# Editing a minibinder against a DUF433 protein

The target is a DUF433 domain-containing protein from Planctomycetia.

Target sequence: MSTTLETTLVRTPDTCGGRLRIDGTRMTVGHIVWLTRQGLSAEQIVEQHPQRTLGEIHTVLAWYYDHREAFDAEMAEDNECDEAAARQWADKAS

Starting binder sequence: NFIEHLLKRIRDAYDEQMDTMPPAEKISPEDFESFLSLLEKVLEKLEKGEAESVSKKEKESIRRVLKRMPSPQMENLKNIINRHLQ

The predicted pose of the binder on its target:
């Protein structure tokens, strides 16, 4: 017998800027990772976000730990694009 | 255009909050749109070299709303905005 996880992670260009998220929600993988870095357990995340389930949170965390290096680089690249745009704007405005 | 870029990034972060935060912690759509309008006007003043026309109250209003949008995208965006508001 073969089973699959109930939680699907998706990217949709017009939703959350195309960031990886729990399908059917606007809860991104990056947001959940960020909450864990703030010290929240999966249980505490569900307490703050009662529409989410522990299964969803643990699916996200399992995916994250399997893709950690590449995903962290993606988030850092987003920050760098913002910084580059800000520098260009500051130069032009001065 | 940086102003368009920044406003879009902030709106994306706000949309994420609509599904992710308890209702008591969410910024109302009305307050959020007022914040975006104020931020746009302030950034336009800075772009024109009119920084002295940005009041302390305007800066505080922007900072107050930024603190209510805790997300990974907003952490870096807050730093960018605050550097230009002093």

All structures and binding outcomes here are computed, not measured.

## E16K

Problem: In the starting binder, our reference, E16 on helix 1 hydrogen-bonds to target T28 and rests against target H31. What does reversing its charge do?

Solution: The mutant is predicted to bind far worse, and it cannot be placed reliably on the target. Nearby target R19 and R26 probably repel lysine.

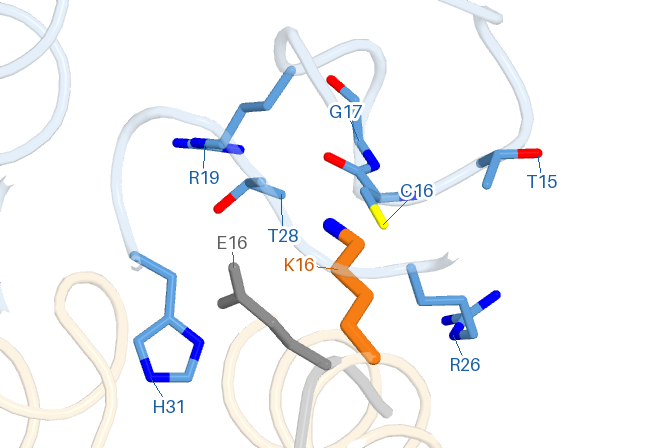
E16K near target R19, R26, T28 and H31, with the old side chain gray, the new one orange and target residues blue. Throughout, dashed lines are the polar contacts of just the one model drawn; the discussion ignores those that don't recur across predictions.

## N76D

Problem: Binder N76, on helix 4, touches target N79 and hydrogen-bonds to its backbone. Can aspartate stand in?

Solution: The edit is expected to reduce affinity, and the binding geometry becomes uncertain. Aspartate lacks the amide's hydrogen-bond donor and may be repelled by target D82 and E83.

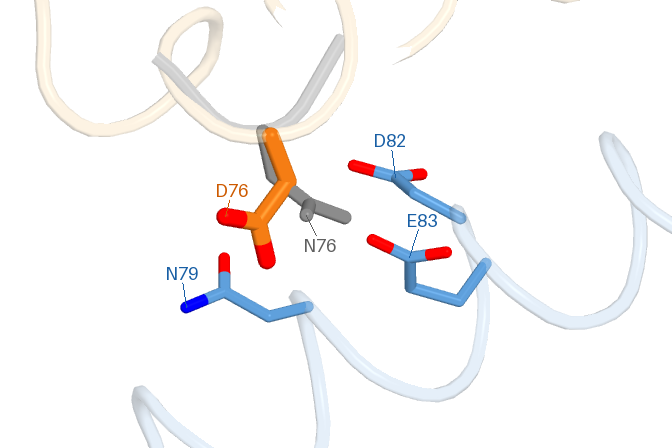
N76D near target N79, D82 and E83.

## E16D

Problem: What if binder E16, bonded to target T28, becomes shorter but stays acidic?

Solution: Predicted binding is about the same, so the reference stays. D16 trades its predecessor's contacts for a salt bridge with target R26, suggesting that charge matters more than reach.

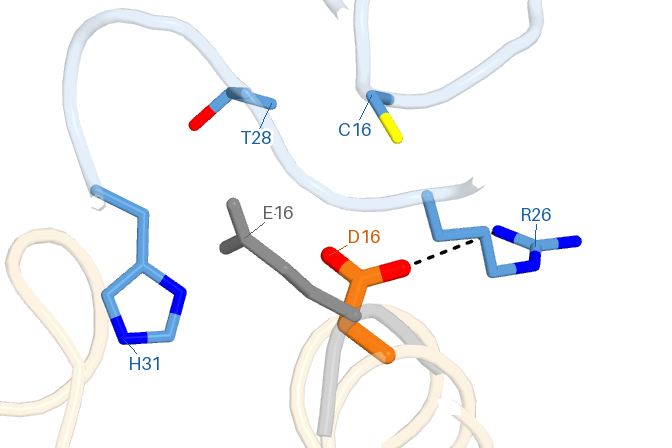
E16D near target C16, R26, T28 and H31.

## P70K

Problem: P70, in a binder loop, only grazes target H31 and W34. How does lysine fare?

Solution: This mutant is a better predicted binder and becomes the reference. K70 still just brushes those residues, while binder E16 gives up its bond to target T28 and meets target C16. Removing the rigid proline may let the loop adjust, but the contacts offer no clear explanation.

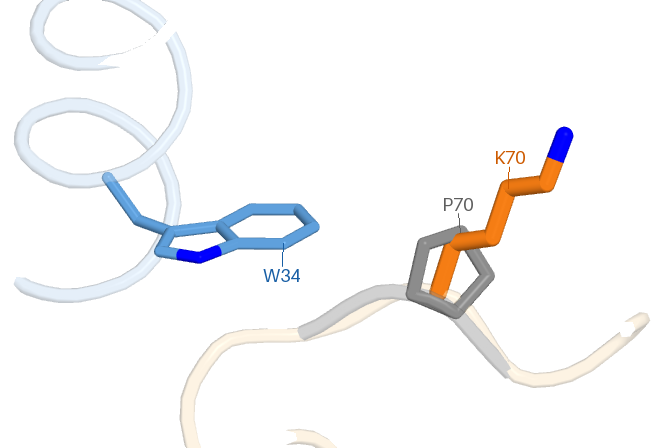
P70K near target W34.

## N76L

Problem: Can leucine replace binder N76, which bonds to the backbone of target N79?

Solution: The edit is predicted to destabilize the complex. L76 lies against target D82 and A86 instead, and binder E16 and D19 lose salt bridges to target R19 and R26. Like aspartate, leucine has no side-chain donor, so the amide's hydrogen bond probably matters.

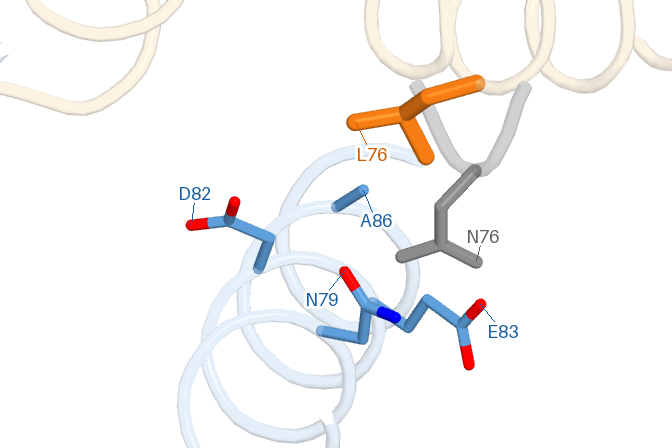
N76L near target N79, D82, E83 and A86.

## M18L

Problem: Binder M18, on helix 1, has no lasting contact with the target. Does leucine make a difference?

Solution: The edit is computed to be neutral and is not kept. L18 also stays clear of the target.

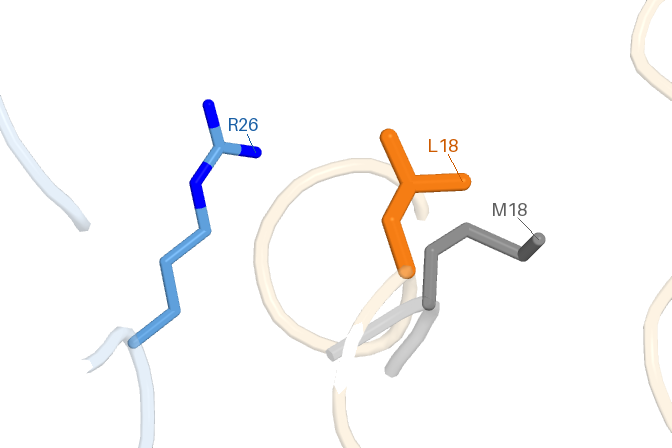
M18L near target R26.

## L43R

Problem: Binder L43, on helix 2, leans against target W89. What happens with arginine?

Solution: The mutant is a far poorer predicted binder, with no dependable placement. Arginine can stack on tryptophan, but here it probably forces a charge into a hydrophobic patch.

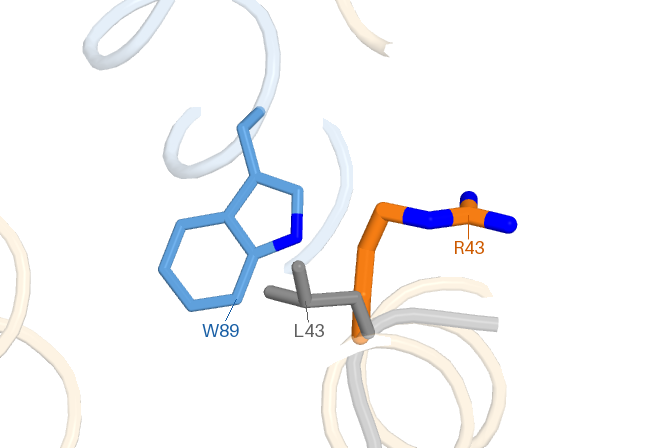
L43R beside target W89.

## S61A

Problem: Binder S61 sits on helix 3, away from the target. Does alanine, which favors helices, change anything?

Solution: Expected affinity hardly moves, and the reference stands. A61 is likewise outside the interface.

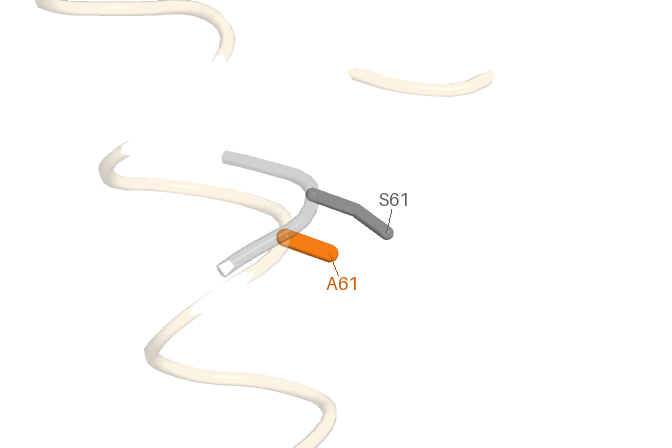
S61A, with no target residue close enough to draw.

## M18L+E40R+K56E+H84I

Problem: Of these binder residues, only H84 on helix 4 touches the target, at W89. How does the combination fare?

Solution: It is predicted to bind better and becomes the reference, with every edit carried forward. I84 keeps the contact with target W89, and the others make none that lasts. A hydrophobic side chain plausibly suits the tryptophan ring, but H84I is not tested alone, so the credit is shared.

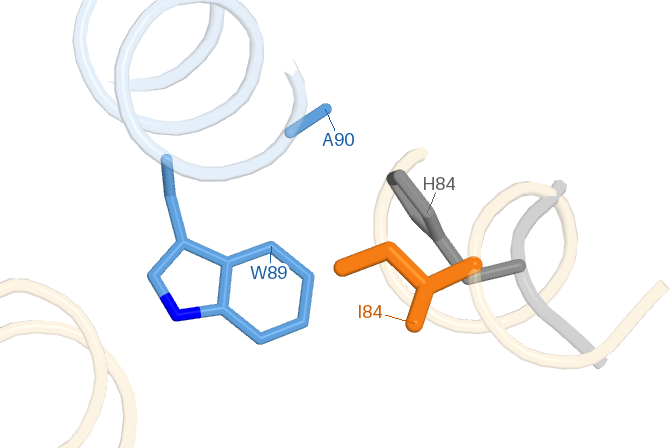
H84I near target W89 and A90.

## D15E

Problem: Binder D15, on helix 1, skims target R26. What does a longer acid do?

Solution: Predicted binding is essentially unchanged, and the edit is dropped. E15 likewise only skims the arginine, while binder L77 loses contact with target D82.

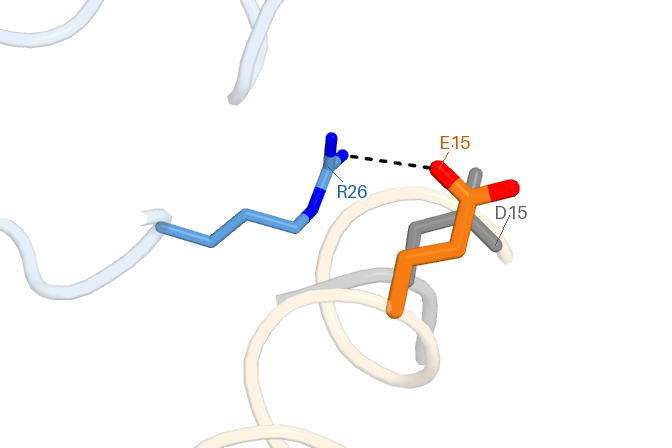
D15E near target R26.

## D19E

Problem: Binder D19, on helix 1, forms a salt bridge with target R26. Does length matter here?

Solution: The edit is computed to make little difference, so D19 stays. E19 keeps the bridge, presumably because the flexible arginine accommodates either acid.

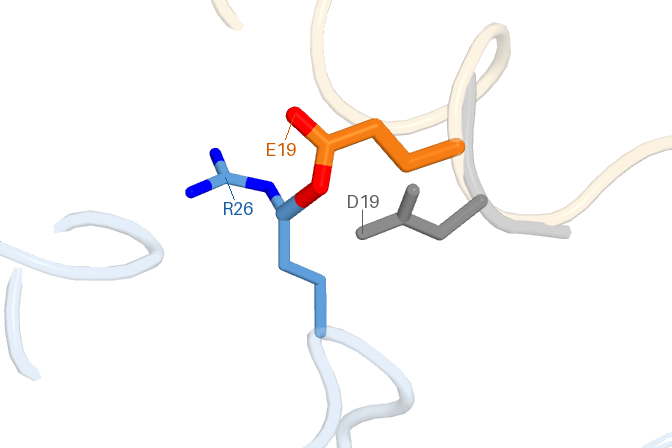
D19E beside target R26.

## R9L+E16Q+R83K+I84M

Problem: Binder R9, E16 and R83 form salt bridges with target D82, R19 and E83, respectively, and binder I84 touches target W89. What follows from changing them together?

Solution: Affinity is expected to fall sharply, and no trustworthy arrangement emerges. Removing the charges at binder positions 9 and 16 is a likely cause, though no edit is isolated.

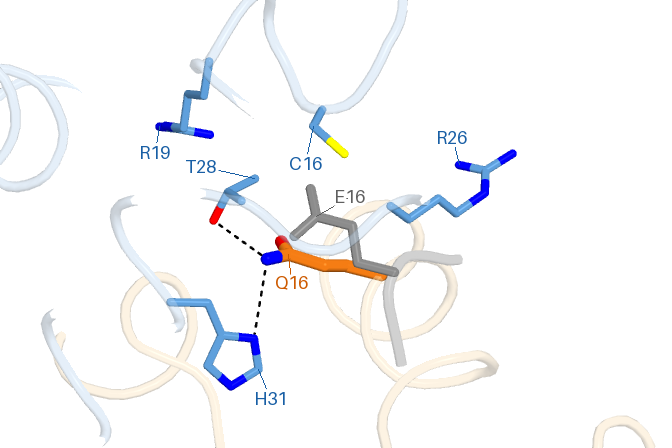
E16Q near target C16, R19, R26, T28 and H31.

## E47D

Problem: Binder E47, on helix 2, lies along target W89 and hydrogen-bonds to it. How does a shorter acid compare?

Solution: The mutant is predicted to bind about equally well and is not adopted. D47 keeps the hydrogen bond without the packing, which therefore seems dispensable.

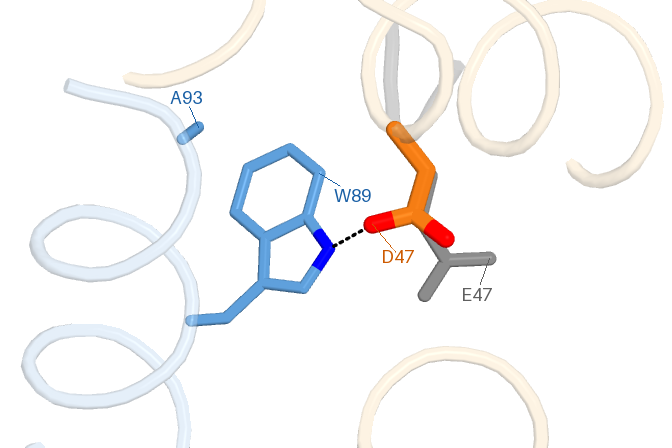
E47D near target W89 and A93.

## I3S+T20N+L43M+E75F

Problem: In the reference, binder I3 and L43 lightly touch target W89. Binder T20 meets target M27, H31 and H49, and binder E75 rests on target W34. What does this set do?

Solution: It is computed to be unfavorable. Binder N20 bonds to the backbone of target R26 rather than to H49, and M43 settles against target W89. However, F75 leaves target W34, and binder E16 loses its bridge to target R19. These losses may outweigh the gains, but no single edit can be blamed.

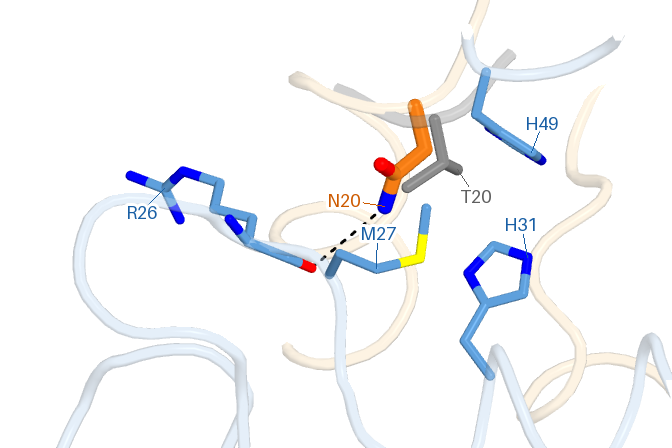
T20N near target R26, M27, H31 and H49.

## Q17L

Problem: Binder Q17, on helix 1, makes no persistent target contact. What does leucine do there?

Solution: The edit is expected to enhance affinity greatly, and the mutant becomes the reference. L17 itself only brushes target H31. The larger change is nearby: binder D12 now touches target G17 and has a backbone hydrogen bond with target R19, while binder D15 bonds to the backbone of target C16. Leucine may act indirectly, seating helix 1 against this target loop.

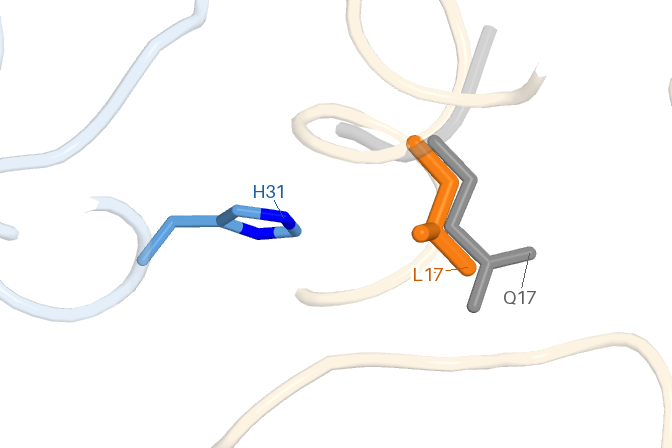
Q17L near target H31.

## E16L

Problem: Binder E16 now forms a salt bridge with target R19 and hydrogen bonds with target T28 and H31. Can leucine take its place?

Solution: The edit is predicted to destabilize the complex severely. L16 touches target C16 and R19 but cannot make those polar bonds, and binder D12 and D15 lose their hydrogen bonds to the loop. Together with the other substitutions here, this suggests that a negative charge is needed.

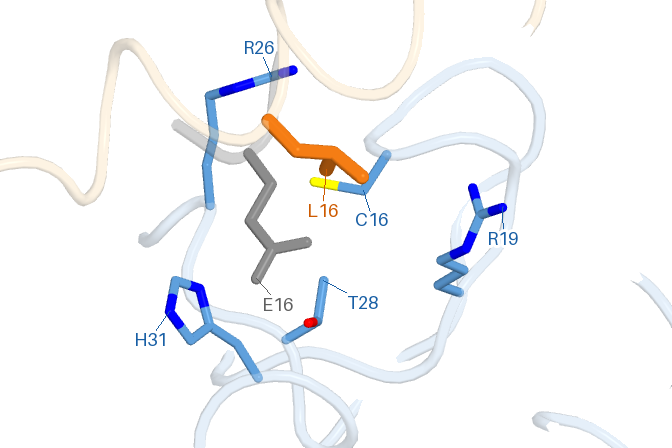
E16L near target C16, R19, R26, T28 and H31.

## L18A+T20L+P22E+N82D

Problem: Binder L18 now rests against target R26, and binder T20 against target M27 and H31. Binder P22 and N82 lie off the interface. How does this mutant compare?

Solution: It is predicted to bind worse. L20 keeps threonine's contacts, but A18 no longer reaches target R26, and binder D12 and D15 lose their hydrogen bonds to the loop. Helix 1 may have shifted, though the responsible edit is unknown.

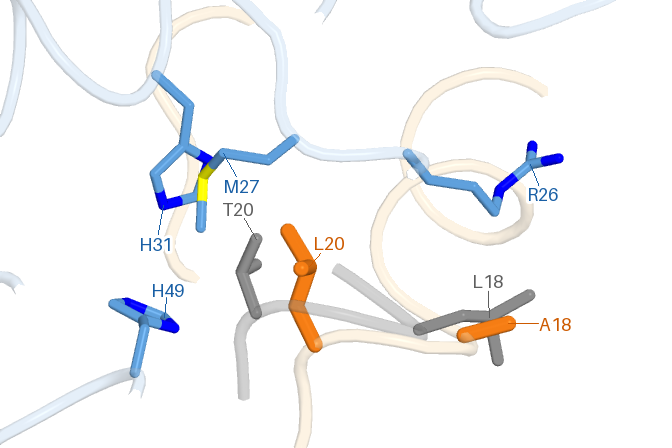
T20L and L18A near target R26, M27, H31 and H49.

## R9I+D12M+S71K+R83K

Problem: Binder R9 and R83 pair with target D82 and E83. Binder D12 meets target G17 and R19, and binder S71 grazes target H31 and W34. What is the joint effect?

Solution: The combination is computed to be highly unfavorable, leaving the binder's position uncertain. Hydrophobic residues at positions 9 and 12 probably suit this charged surface poorly, but the edits cannot be judged separately.

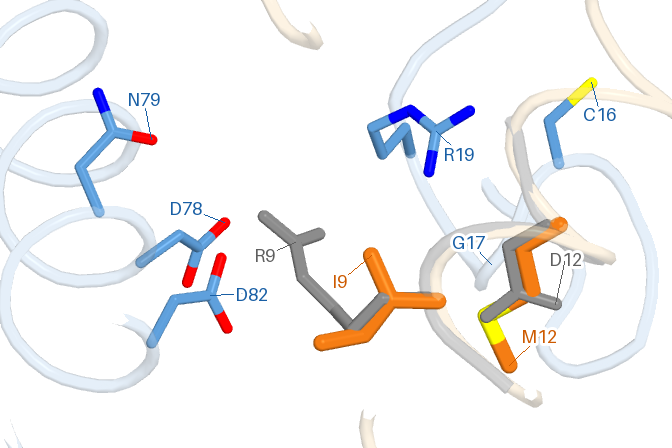
R9I and D12M, overlaid on the reference's pose, near target C16, G17, R19, D78, N79 and D82.

## The resulting design

The best design is the Q17L mutant, which also carries M18L, E40R, K56E, P70K and H84I. It is predicted to bind far better than the start, with a confidently modelled interface.

Final binder sequence: NFIEHLLKRIRDAYDELLDTMPPAEKISPEDFESFLSLLRKVLEKLEKGEAESVSEKEKESIRRVLKRMKSPQMENLKNIINRILQ

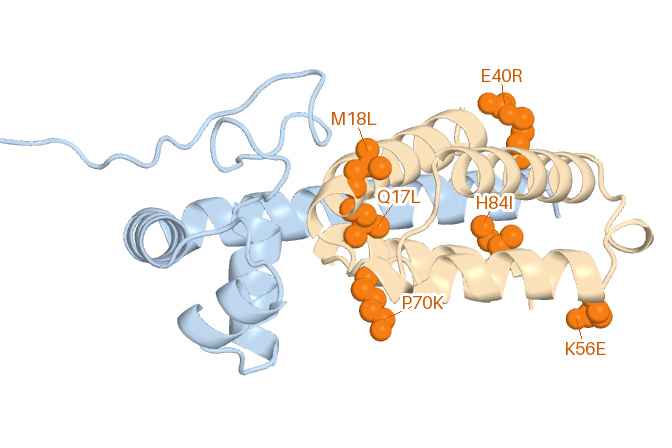
The final complex, with the target pale blue, the binder pale orange and side chains that differ from the start as orange spheres.

## What the predictions favor

Near target R19 and R26, the predictions favor acids on helix 1. Binder position 16 matters most: glutamate or aspartate serves, while lysine and leucine should be avoided. Positions 15 and 19 accept either acid. Leucine is favored at 17, apparently helping binder D12 and D15 engage the target loop around C16.

Along the target's acidic helix, the predictions favor asparagine over aspartate or leucine at binder position 76, where it bonds to the backbone of target N79. Binder R9 and R83 complement target D82 and E83 and seem worth keeping, although neither is changed alone.

Around target W89, the favored design places hydrophobic binder residues F2, L43, L46 and I84, with a hydrogen-bonding acid at 47. Arginine at 43 should be avoided. Near target H31 and W34, binder P72 and E75 supply the packing, and lysine is preferred to proline at position 70 for reasons the contacts leave unclear.